The binder covered a surface of the Rhodobacterales type I secretion target repeat protein where strands present leucine and tryptophan side chains, alongside glutamates and loops bearing arginine, proline and glycine. The binder was a nanobody (VHH) of 113 residues. All structures were predicted, and every effect on binding was computed from those models rather than measured.

Target sequence: MARSVRPEDPRAQTAPLPQTDLRTGDVSFAAGTCIATPRGEIAIERLAVGDRVLTRDSGLRAICWVGAVTVAVAGADERPVLIRAGALGPRLPETDLVLAPTHRVLLSGNQALEMFGDSEVLVAAAHLAFLPGVERLDVAEVTYHHIMFDRHEVVLSNGAWTESFQPAAARGADEAERRDALLALFPALAGAGAGYDTARRVVVPAR

Starting nanobody: DVQLVESGGGLVQPGGSLRLSCAASESIFNINILAWYRQGPGEQRELVAVIVGDDWTKYADSVKGRFTISRDNAKNMVYLLMSNLRPEDTAVYYCNRGSNSPWGQGTQVTVSS

Backbone model:
Amino acid sequence: MARSVRPEDPRAQTAPLPQTDLRTGDVSFAAGTCIATPRGEIAIERLAVGDRVLTRDSGLRAICWVGAVTVAVAGADERPVLIRAGALGPRLPETDLVLAPTHRVLLSGNQALEMFGDSEVLVAAAHLAFLPGVERLDVAEVTYHHIMFDRHEVVLSNGAWTESFQPAAARGADEAERRDALLALFPALAGAGAGYDTARRVVVPAR
Amino acid sequence: DVQLVESGGGLVQPGGSLRLSCAASESIFNINILAWYRQGPGEQRELVAVIVGDDWTKYADSVKGRFTISRDNAKNMVYLLMSNLRPEDTAVYYCNRGSNSPWGQGTQVTVSS
């Protein structure tokens, strides 16, 4: 009897794949983005598992997962965001930066305090498009790269502090549920600490 | 392109101090990542200290608590204040920005009795 086996049948599944939380445009750096490492800036597509990266909160941390996806840009909401050098303040970013619209950038200092009552916040790139020098790119497709650590981190990309990949499973309210869901998708994190807290408060600018 | 020139190295006894200087040919106000590296005999170049923006700093574990990086934007200088020096700190020290700029000549620090 050669019956087709449905995905939910435990006997039929050979191995789970950690792909269910990887969606187009969720959290992504465009190809060519340079990440600060102890050896200088390295293009994100050249980074591998085990490479150490400078993080704002945790010092040098080893990458535990990498990913890449090429996506078609179907509508305006999916267009990548270009943040030109200096658009977020002196040296921020140092060179032009292209991010997925949902990718979050650290805002800090007086600007963050005045707008959000907090000296450091995360803001999605798309929500910064009201600023001079921040605009949406009209392109048919884009290749994004992801780097993930054993916790949500803030890394330097083209000289700006930006979030690392945070899988959707890590966004639940209960730390134990987040840890269980995360380990189901990424078993290699079994030795990691507690759940995956978002590195900073996430905010949306009023206007 | 900004050129970075290291100076201030020398021979020092264990436990001693030195301040290394890095002079930039142009304004560093718009350079966000500035760092000191070192390369010991037969070793690869390693990051020693980094300053991002004006005051965010990070250090290699081997120098933490003994070395201090700083920048002076008005003088276009980056400094590395080294204290409680050990023979293991013997190396050529380099200043560089984080954007893969060319390396300078470096400044030799030698720690020996």
């Amino acid at each position: 009897m050669a019956r087709s086996v449905r995905p939910e049948d435990p006997r039929a599944q050979t191995a789970p794949l950690p792909q269910t939380d990887l969606r187009t445009g969720d959290v992504s750096f465009a190809a060519g983005t340079c990440i600060a490492t102890p050896r200088g800036e390295i293009a994100i597509e050249r980074l591998a598992v085990g490479d150490r990266v400078l993080t704002r909160d945790s010092g040098l941390r080893a990458i535990c997962w990498v990913g890449a996806v090429t996506v078609a840009v179907a509508g305006a909401d999916e267009r990548p965001v270009l943040i030109r050098a200096g658009a977020l303040g002196p040296r921020l970013p140092e060179t032009d930066l292209v991010l997925a619209p949902t990718h979050r950038v650290l805002l800090s200092g007086n600007q963050a305090l005045e707008m959000f009552g907090d000296s450091e916040v995360l803001v999605a790139a798309a929500h910064l498009a009201f600023l001079p020098g921040v605009e949406r790119l009209d392109v048919a497709e884009v290749t994004y790269h992801h780097i993930m650590f054993d916790r949500h981190e803030v890394v330097l990309s083209n000289g700006a502090w930006t979030e690392s990949f945070q899988p959707a499973a890590a966004r639940g309210a209960d730390e134990a549920e987040r840890r269980d869901a995360l380990l189901a998708l990424f078993p290699a994190l079994a030795g990691a600490g507690a759940g995956y807290d978002t590195a900073r408060r996430v905010v949306v600018p009023a206007r | 392109d900004v050129q970075l020139v290291e100076s201030g190295g020398g021979l020092v006894q264990p436990g001693g101090s030195l301040r290394l200087s890095c002079a930039a040919s142009e304004s560093i106000f718009n350079i966000n990542i500035l760092a000191w590296y070192r390369q010991g005999p037969g070793e690869q170049r390693e990051l020693v200290a980094v300053i991002v923006g004006d005051d965010w700093t990070k250090y290699a574990d081997s120098v933490k608590g003994r070395f201090t990086i700083s920048r002076d934007n008005a003088k276009n200088m980056v400094y590395l204040l080294m204290s409680n020096l050990r023979p293991e700190d013997t190396a050529v020290y380099y200043c560089n920005r984080g954007s893969n700029s060319p390396w300078g000549q470096g400044t030799q620090v030698t720690v020996s009795s």

Numbering runs sequentially along each chain, not by an antibody scheme. Each variant was made from, and compared with, the best design so far, called the reference.

## Variant 1: Trp56Tyr

The binder with Trp56Tyr, in CDR2, was predicted to bind far less avidly than the starting design, which remained the reference. The tryptophan had rested against target Leu54, Arg56 and Trp161, whereas the tyrosine variant could not be placed reliably on the target. The broad indole probably covered this patch in a way that a smaller, more polar ring could not.

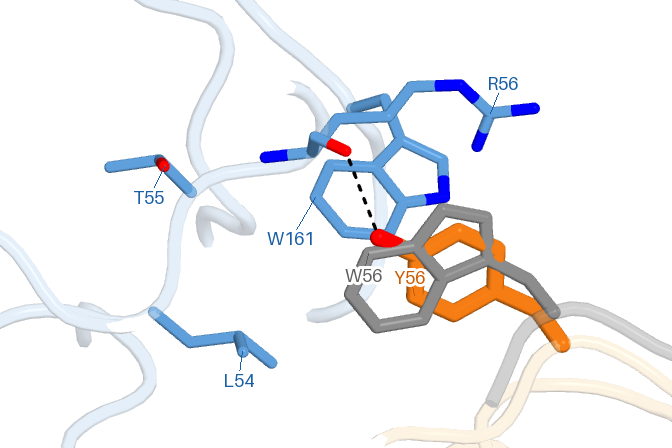
Trp56Tyr, with the old side chain in gray, the new one in orange, and target Leu54, Thr55, Arg56 and Trp161 in blue. These views use one predicted model apiece and draw its polar contacts as dashes; only those that persist from model to model count as bonds in the text.

## Variant 2: Asn100Arg

In CDR3, Asn100Arg strengthened predicted binding. The asparagine had only grazed target Glu41, while the arginine lay against target Glu41 and Glu94 and formed salt bridges with them. A long, positive side chain seemed to suit this acidic spot better than the short amide, even though binder Asn32 lost its hydrogen bond to target Arg91. This variant became the reference.

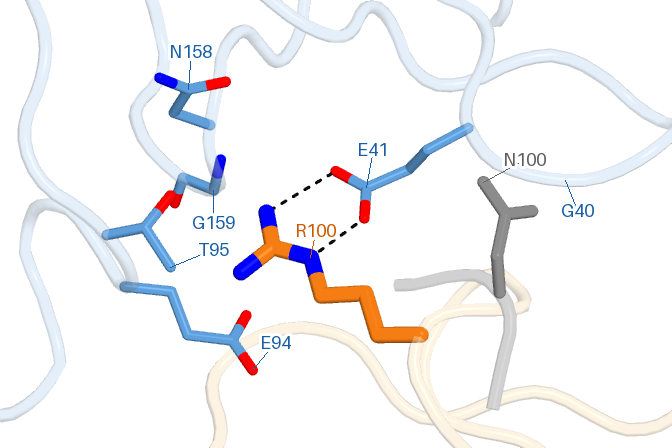
Asn100Arg beside target Glu41, Glu94, Thr95 and Asn158.

## Variant 3: Phe29Ala

Phe29Ala, in CDR1, left modelled binding about unchanged and was not kept. Removing the ring ended its contact with target Pro90, but the backbone hydrogen bond to target Arg91 survived, and binder Asn32 regained its own bond to that arginine. Either the ring contributed little or the recovered bond made up for it.

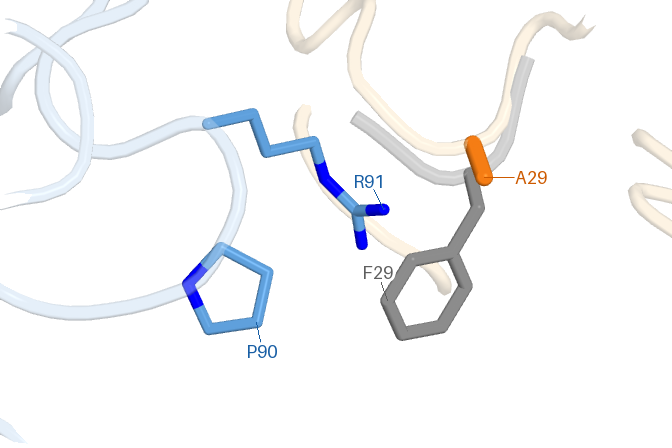
Phe29Ala with target Pro90 and Arg91.

## Variant 4: Arg97Leu

With Arg97Leu in CDR3, the binder was expected to bind much like the reference, and the replacement was not adopted. The salt bridge to target Glu94 disappeared, and leucine found no lasting partner. Binder Gly98 also lost its backbone hydrogen bond with target Glu41. However, binder Asn32 and Ile33 made new contacts with target Glu94, and Asn32 bonded to target Arg91, which may have offset the losses.

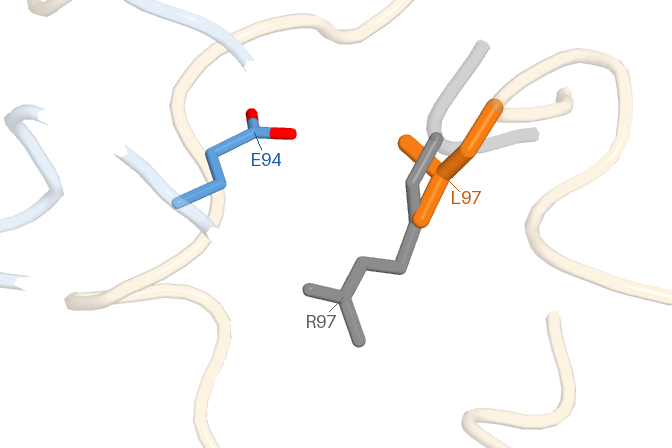
Arg97Leu with target Glu94.

## Variant 5: Ser101Asp

The Ser101Asp replacement in CDR3 reduced predicted affinity and was dropped. Neither residue touched the target consistently, so the contacts did not explain the result. An effect on the conformation of the loop was possible, but remained conjecture.

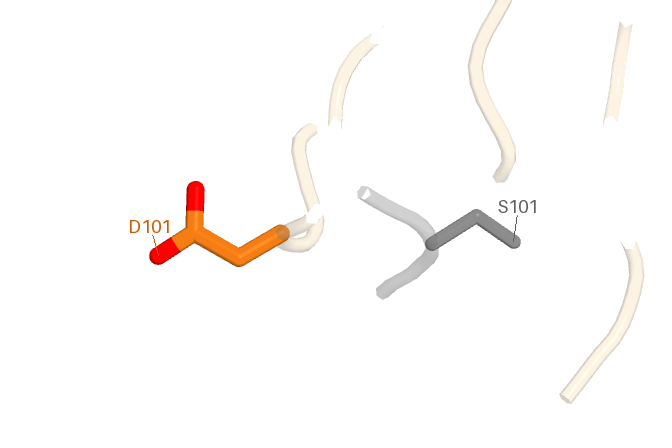
Ser101Asp, with the old binder laid onto the new pose and no target residue near enough to draw.

## Variant 6: Asn30Glu

Once Asn30Glu was made in CDR1, the binder was predicted to grip about as tightly as the reference, which stayed in place. The asparagine had brushed target Pro90, Arg91 and Glu94, and the glutamate only skimmed the latter two. The added charge formed no salt bridge with target Arg91, consistent with a position at the rim of the interface.

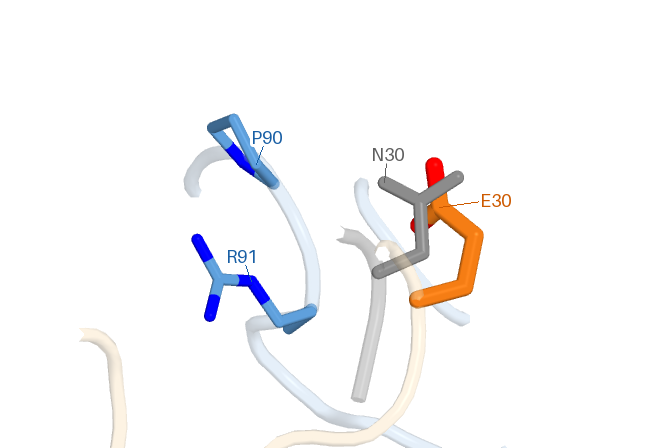
Asn30Glu near target Pro90 and Arg91.

## Variant 7: Ile33Thr

The binder with Ile33Thr, in CDR1, was expected to bind less avidly, and the reference stood. Isoleucine had nestled against target Leu156 and Gly159, while threonine made only glancing contact with these and with target Glu94. Binder Phe29 also came away from target Pro90. Threonine keeps the branched shape but is shorter and more polar, so it probably covered the target leucine less well.

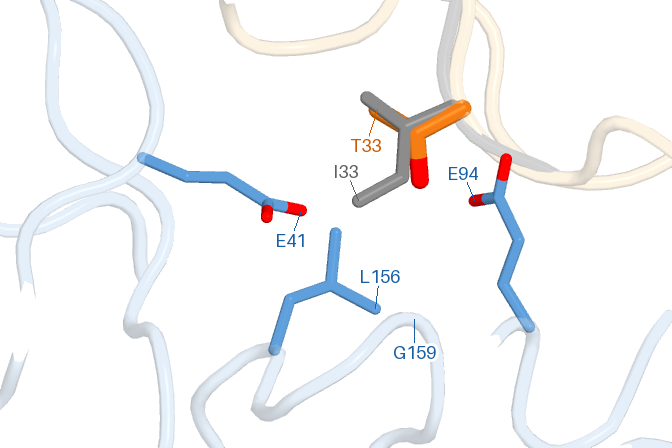
Ile33Thr among target Glu41, Glu94, Leu156 and Gly159.

## Variant 8: Gly53Trp

In CDR2, Gly53Trp weakened computed binding and was not kept. Glycine had scarcely reached target Arg91, whereas tryptophan lay against target Leu92 and Trp161 and hydrogen bonded to the backbone of target Gly159.

These gains came with a rearrangement around target Arg91, which lost its salt bridge with binder Asp54, its bond to the Phe29 backbone and its packing with Asn32. New contacts to that arginine from binder Asn30 and Asn32 apparently did not compensate. The bulky ring seemed to disturb more than it added.

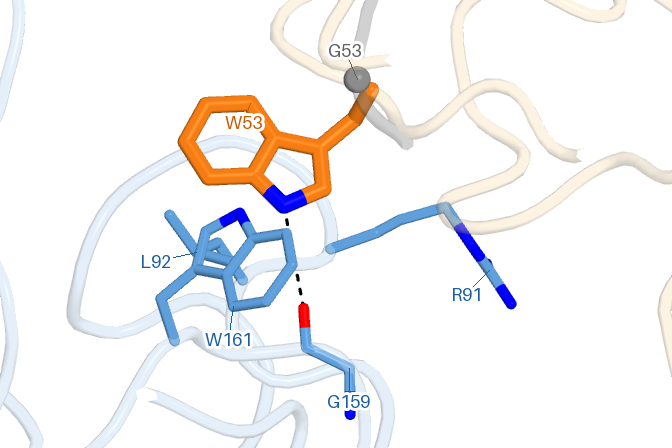
Gly53Trp with target Arg91, Leu92, Gly159 and Trp161.

## Variant 9: Arg100Asp

Arg100Asp greatly weakened predicted binding, so the reference kept its CDR3 arginine. The salt bridges and packing with target Glu41 and Glu94 were lost, leaving only a faint touch on Glu41. Binder Asn32 gained a hydrogen bond to target Arg91, and binder Ile33 met target Glu41. The likeliest cause of the large drop was repulsion between the new carboxylate and the acidic surface.

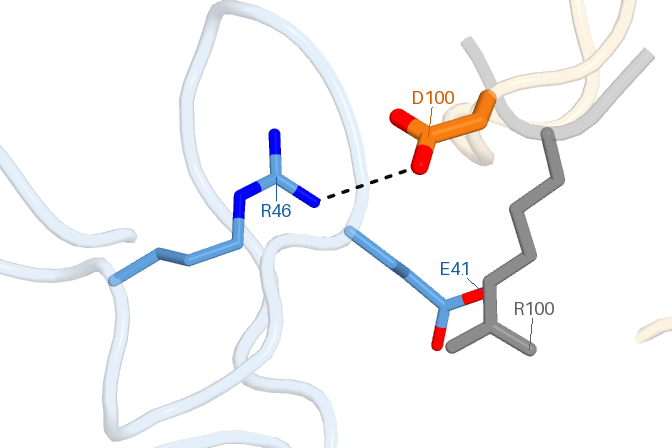
Arg100Asp with target Glu41 and Arg46, the old binder laid onto the new pose.

## Variant 10: Asn32Tyr

With Asn32Tyr in CDR1, the binder was predicted to bind far more loosely, and the variant was set aside. The asparagine had leaned on target Arg91 and hydrogen bonded to the backbone of target Gly159, while its own backbone bonded to target Glu94. Tyrosine gave no dependable model of the complex. A large ring presumably could not fit where the compact amide had sat between these loops.

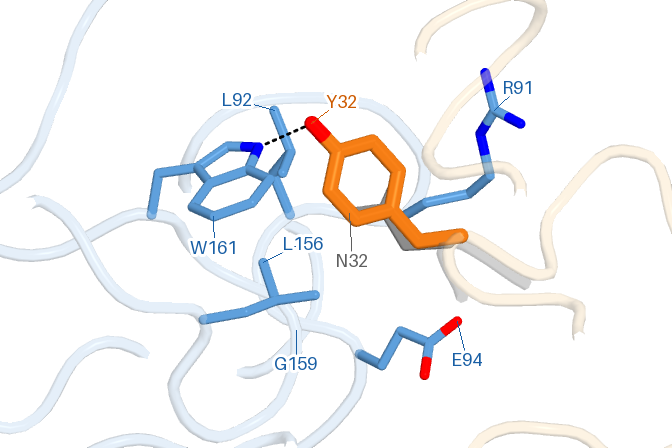
Asn32Tyr amid target Arg91, Leu92, Glu94, Leu156, Gly159 and Trp161.

## Variant 11: Ser99Asn

The Ser99Asn replacement in CDR3 sharply reduced modelled affinity and was discarded. Serine had hydrogen bonded to the backbone of target Glu41. Asparagine bonded instead to the backbone of target Arg39 and settled against Arg39 and Gly40. Next door, binder Arg100 lost its packing on target Glu41 and its salt bridge with target Glu94. The longer side chain may have pulled the loop out of register.

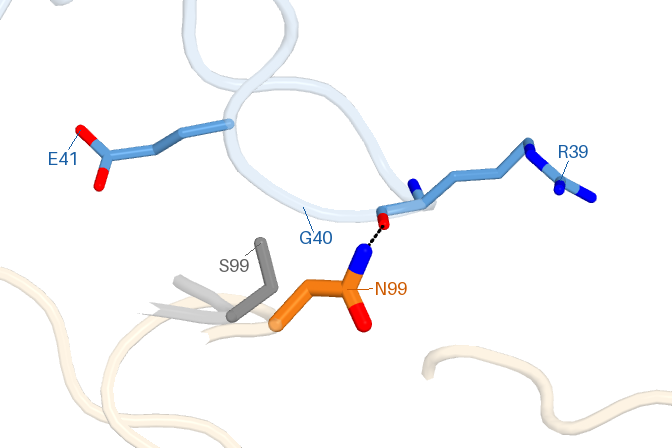
Ser99Asn beside target Arg39, Gly40 and Glu41.

## Variant 12: Lys58Gly

Once Lys58Gly was made in CDR2, the binder was expected to grip the target more tightly. Lysine had lain against target Leu54 and Gly59, and glycine made no persistent contact, so the contacts did not account for the gain. Relief of crowding, removal of a charge or added backbone freedom were all possible. The new reference carried Lys58Gly + Asn100Arg.

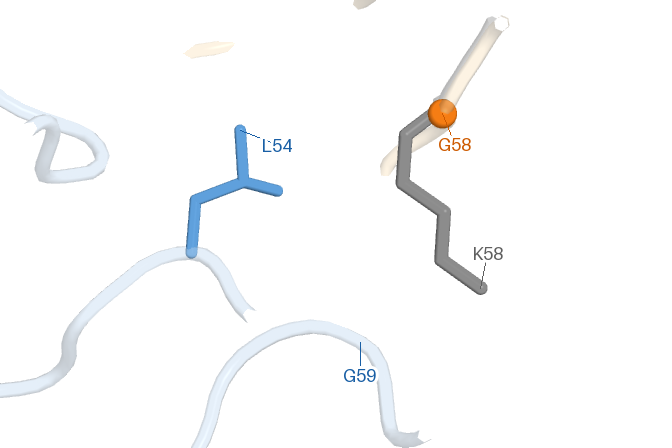
Lys58Gly with target Leu54 and Gly59.

## Variant 13: Arg100Gly

The binder with Arg100Gly was predicted to bind about as avidly as the reference, which was retained. In this reference, the CDR3 arginine had its packing and salt bridge with target Glu41 alone. Glycine gave those up, and binder Ile33 and Leu47 lost contacts with target Gly159 and Pro38, respectively. The backbone of binder Ser99 gained a hydrogen bond to target Glu41, suggesting that a more flexible loop could make up for the missing charge.

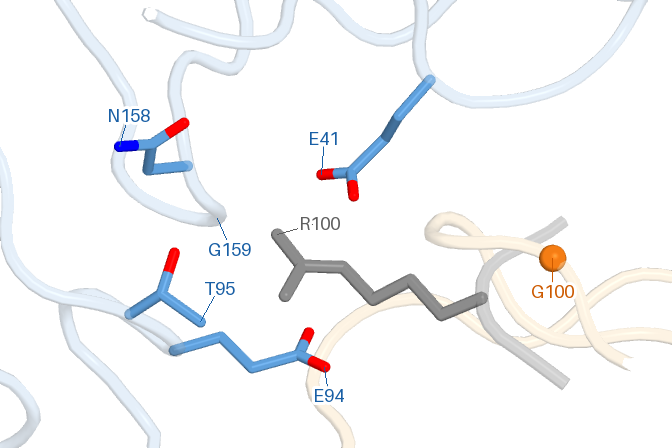
Arg100Gly near target Glu41, Glu94, Thr95, Asn158 and Gly159.

## Variant 14: Arg100Ile

At the same position, Arg100Ile weakened predicted binding by a large margin and was not kept. Like glycine, isoleucine did not hold target Glu41, but here target Arg91 also lost contacts with binder Phe29, Asn32 and Asp54. Because glycine had been tolerated, the missing salt bridge could not be the whole reason. A stiff, branched, nonpolar residue probably fitted this polar spot poorly and shifted the binder.

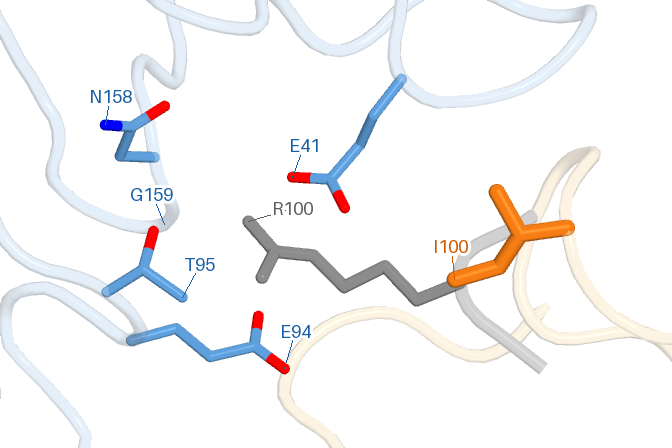
Arg100Ile near target Glu41, Glu94, Thr95, Asn158 and Gly159.

## Variant 15: Ile28Leu

Ile28Leu, in CDR1, left computed binding essentially unchanged and was not carried forward. Both side chains made only marginal contact with target Arg91. Exchanging one aliphatic isomer for another at the edge of the site apparently altered little that the target could sense.

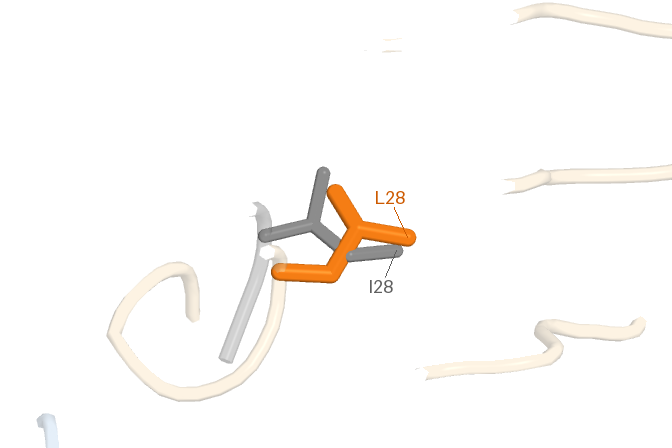
Ile28Leu, with no target residue near enough to draw.

## Variant 16: Ser101Gly

With Ser101Gly in CDR3, the binder was expected to bind more loosely, so serine stayed. Neither residue had a stable partner on the target, although the backbone of binder Asn32 lost its hydrogen bond to target Glu94. Since aspartate had also fared worse here, serine may have helped indirectly by supporting the shape of the loop.

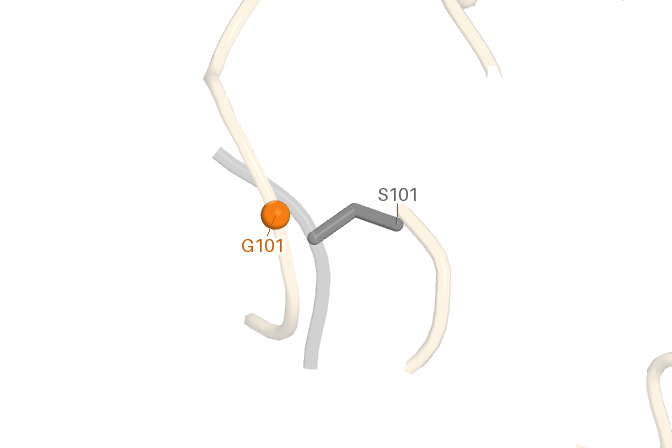
Ser101Gly, with no target residue near enough to draw.

## Variant 17: Ile31Tyr

The Ile31Tyr replacement in CDR1 was roughly neutral for predicted affinity and was not adopted. Tyrosine, like isoleucine, only brushed target Arg91 and Glu94. There seemed to be room for a ring here, unlike at neighbouring binder position 32, but little for it to engage.

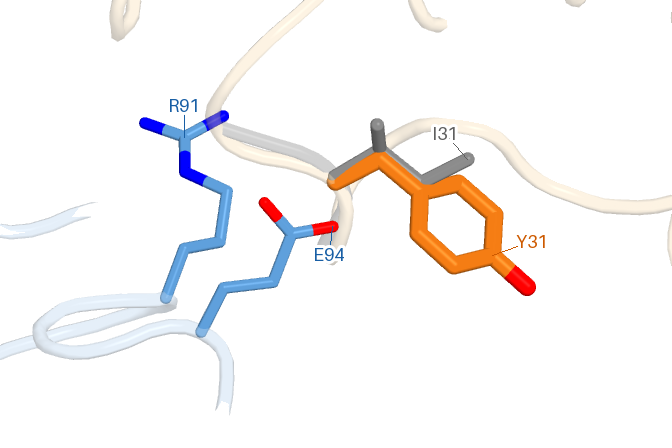
Ile31Tyr with target Arg91 and Glu94.

## The final design and what the target favors

The best design carried Lys58Gly + Asn100Arg. It was predicted to bind far better than the starting nanobody, with a confidently modelled interface.

Final sequence: DVQLVESGGGLVQPGGSLRLSCAASESIFNINILAWYRQGPGEQRELVAVIVGDDWTGYADSVKGRFTISRDNAKNMVYLLMSNLRPEDTAVYYCNRGSRSPWGQGTQVTVSS

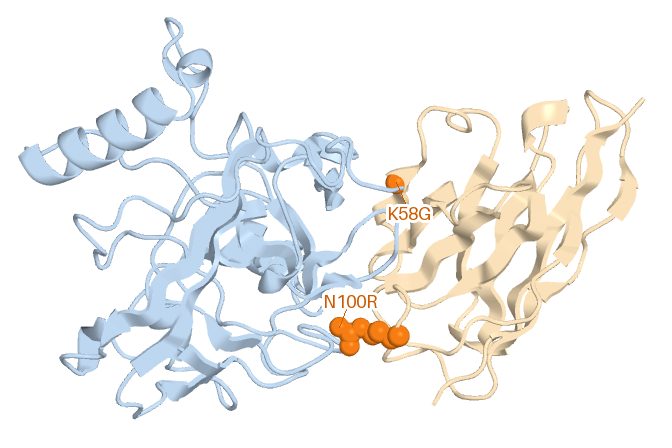
The whole final complex, with the target in pale blue, the binder in pale orange and the side chains that differ from the start as orange spheres.

The predictions favored nonpolar cover for the target's strands: binder Trp56 over target Leu54 and Trp161, and binder Ile33 on target Leu156. Smaller, more polar replacements did worse at both positions. Binder Val50 and Val52 shared this patch, and framework Gln44 and Leu47 met target Arg39 and Pro38, but none of these was varied.

Around that patch, the models favored compact residues. Binder Asn32 and Ser99 hydrogen bonded to the target backbone, and enlarging either was very costly. In the binder, glycine was preferred to tryptophan at 53 and to lysine at 58, and serine to aspartate or glycine at 101. The salt bridge from binder Asp54 to target Arg91 looked worth preserving, since the variants that lost it did worse, although none tested it alone.

Facing target Glu41 and Glu94, the predictions favored arginine at binder position 100, accepted glycine in the design carrying Gly58, and strongly disfavored aspartate and isoleucine. Binder positions 28 to 31 and 97 each tolerated the replacement tried, without gain. Overall, the models argued against adding bulk that bought new contacts at the expense of the existing polar ones with target Glu41, Arg91 and Glu94.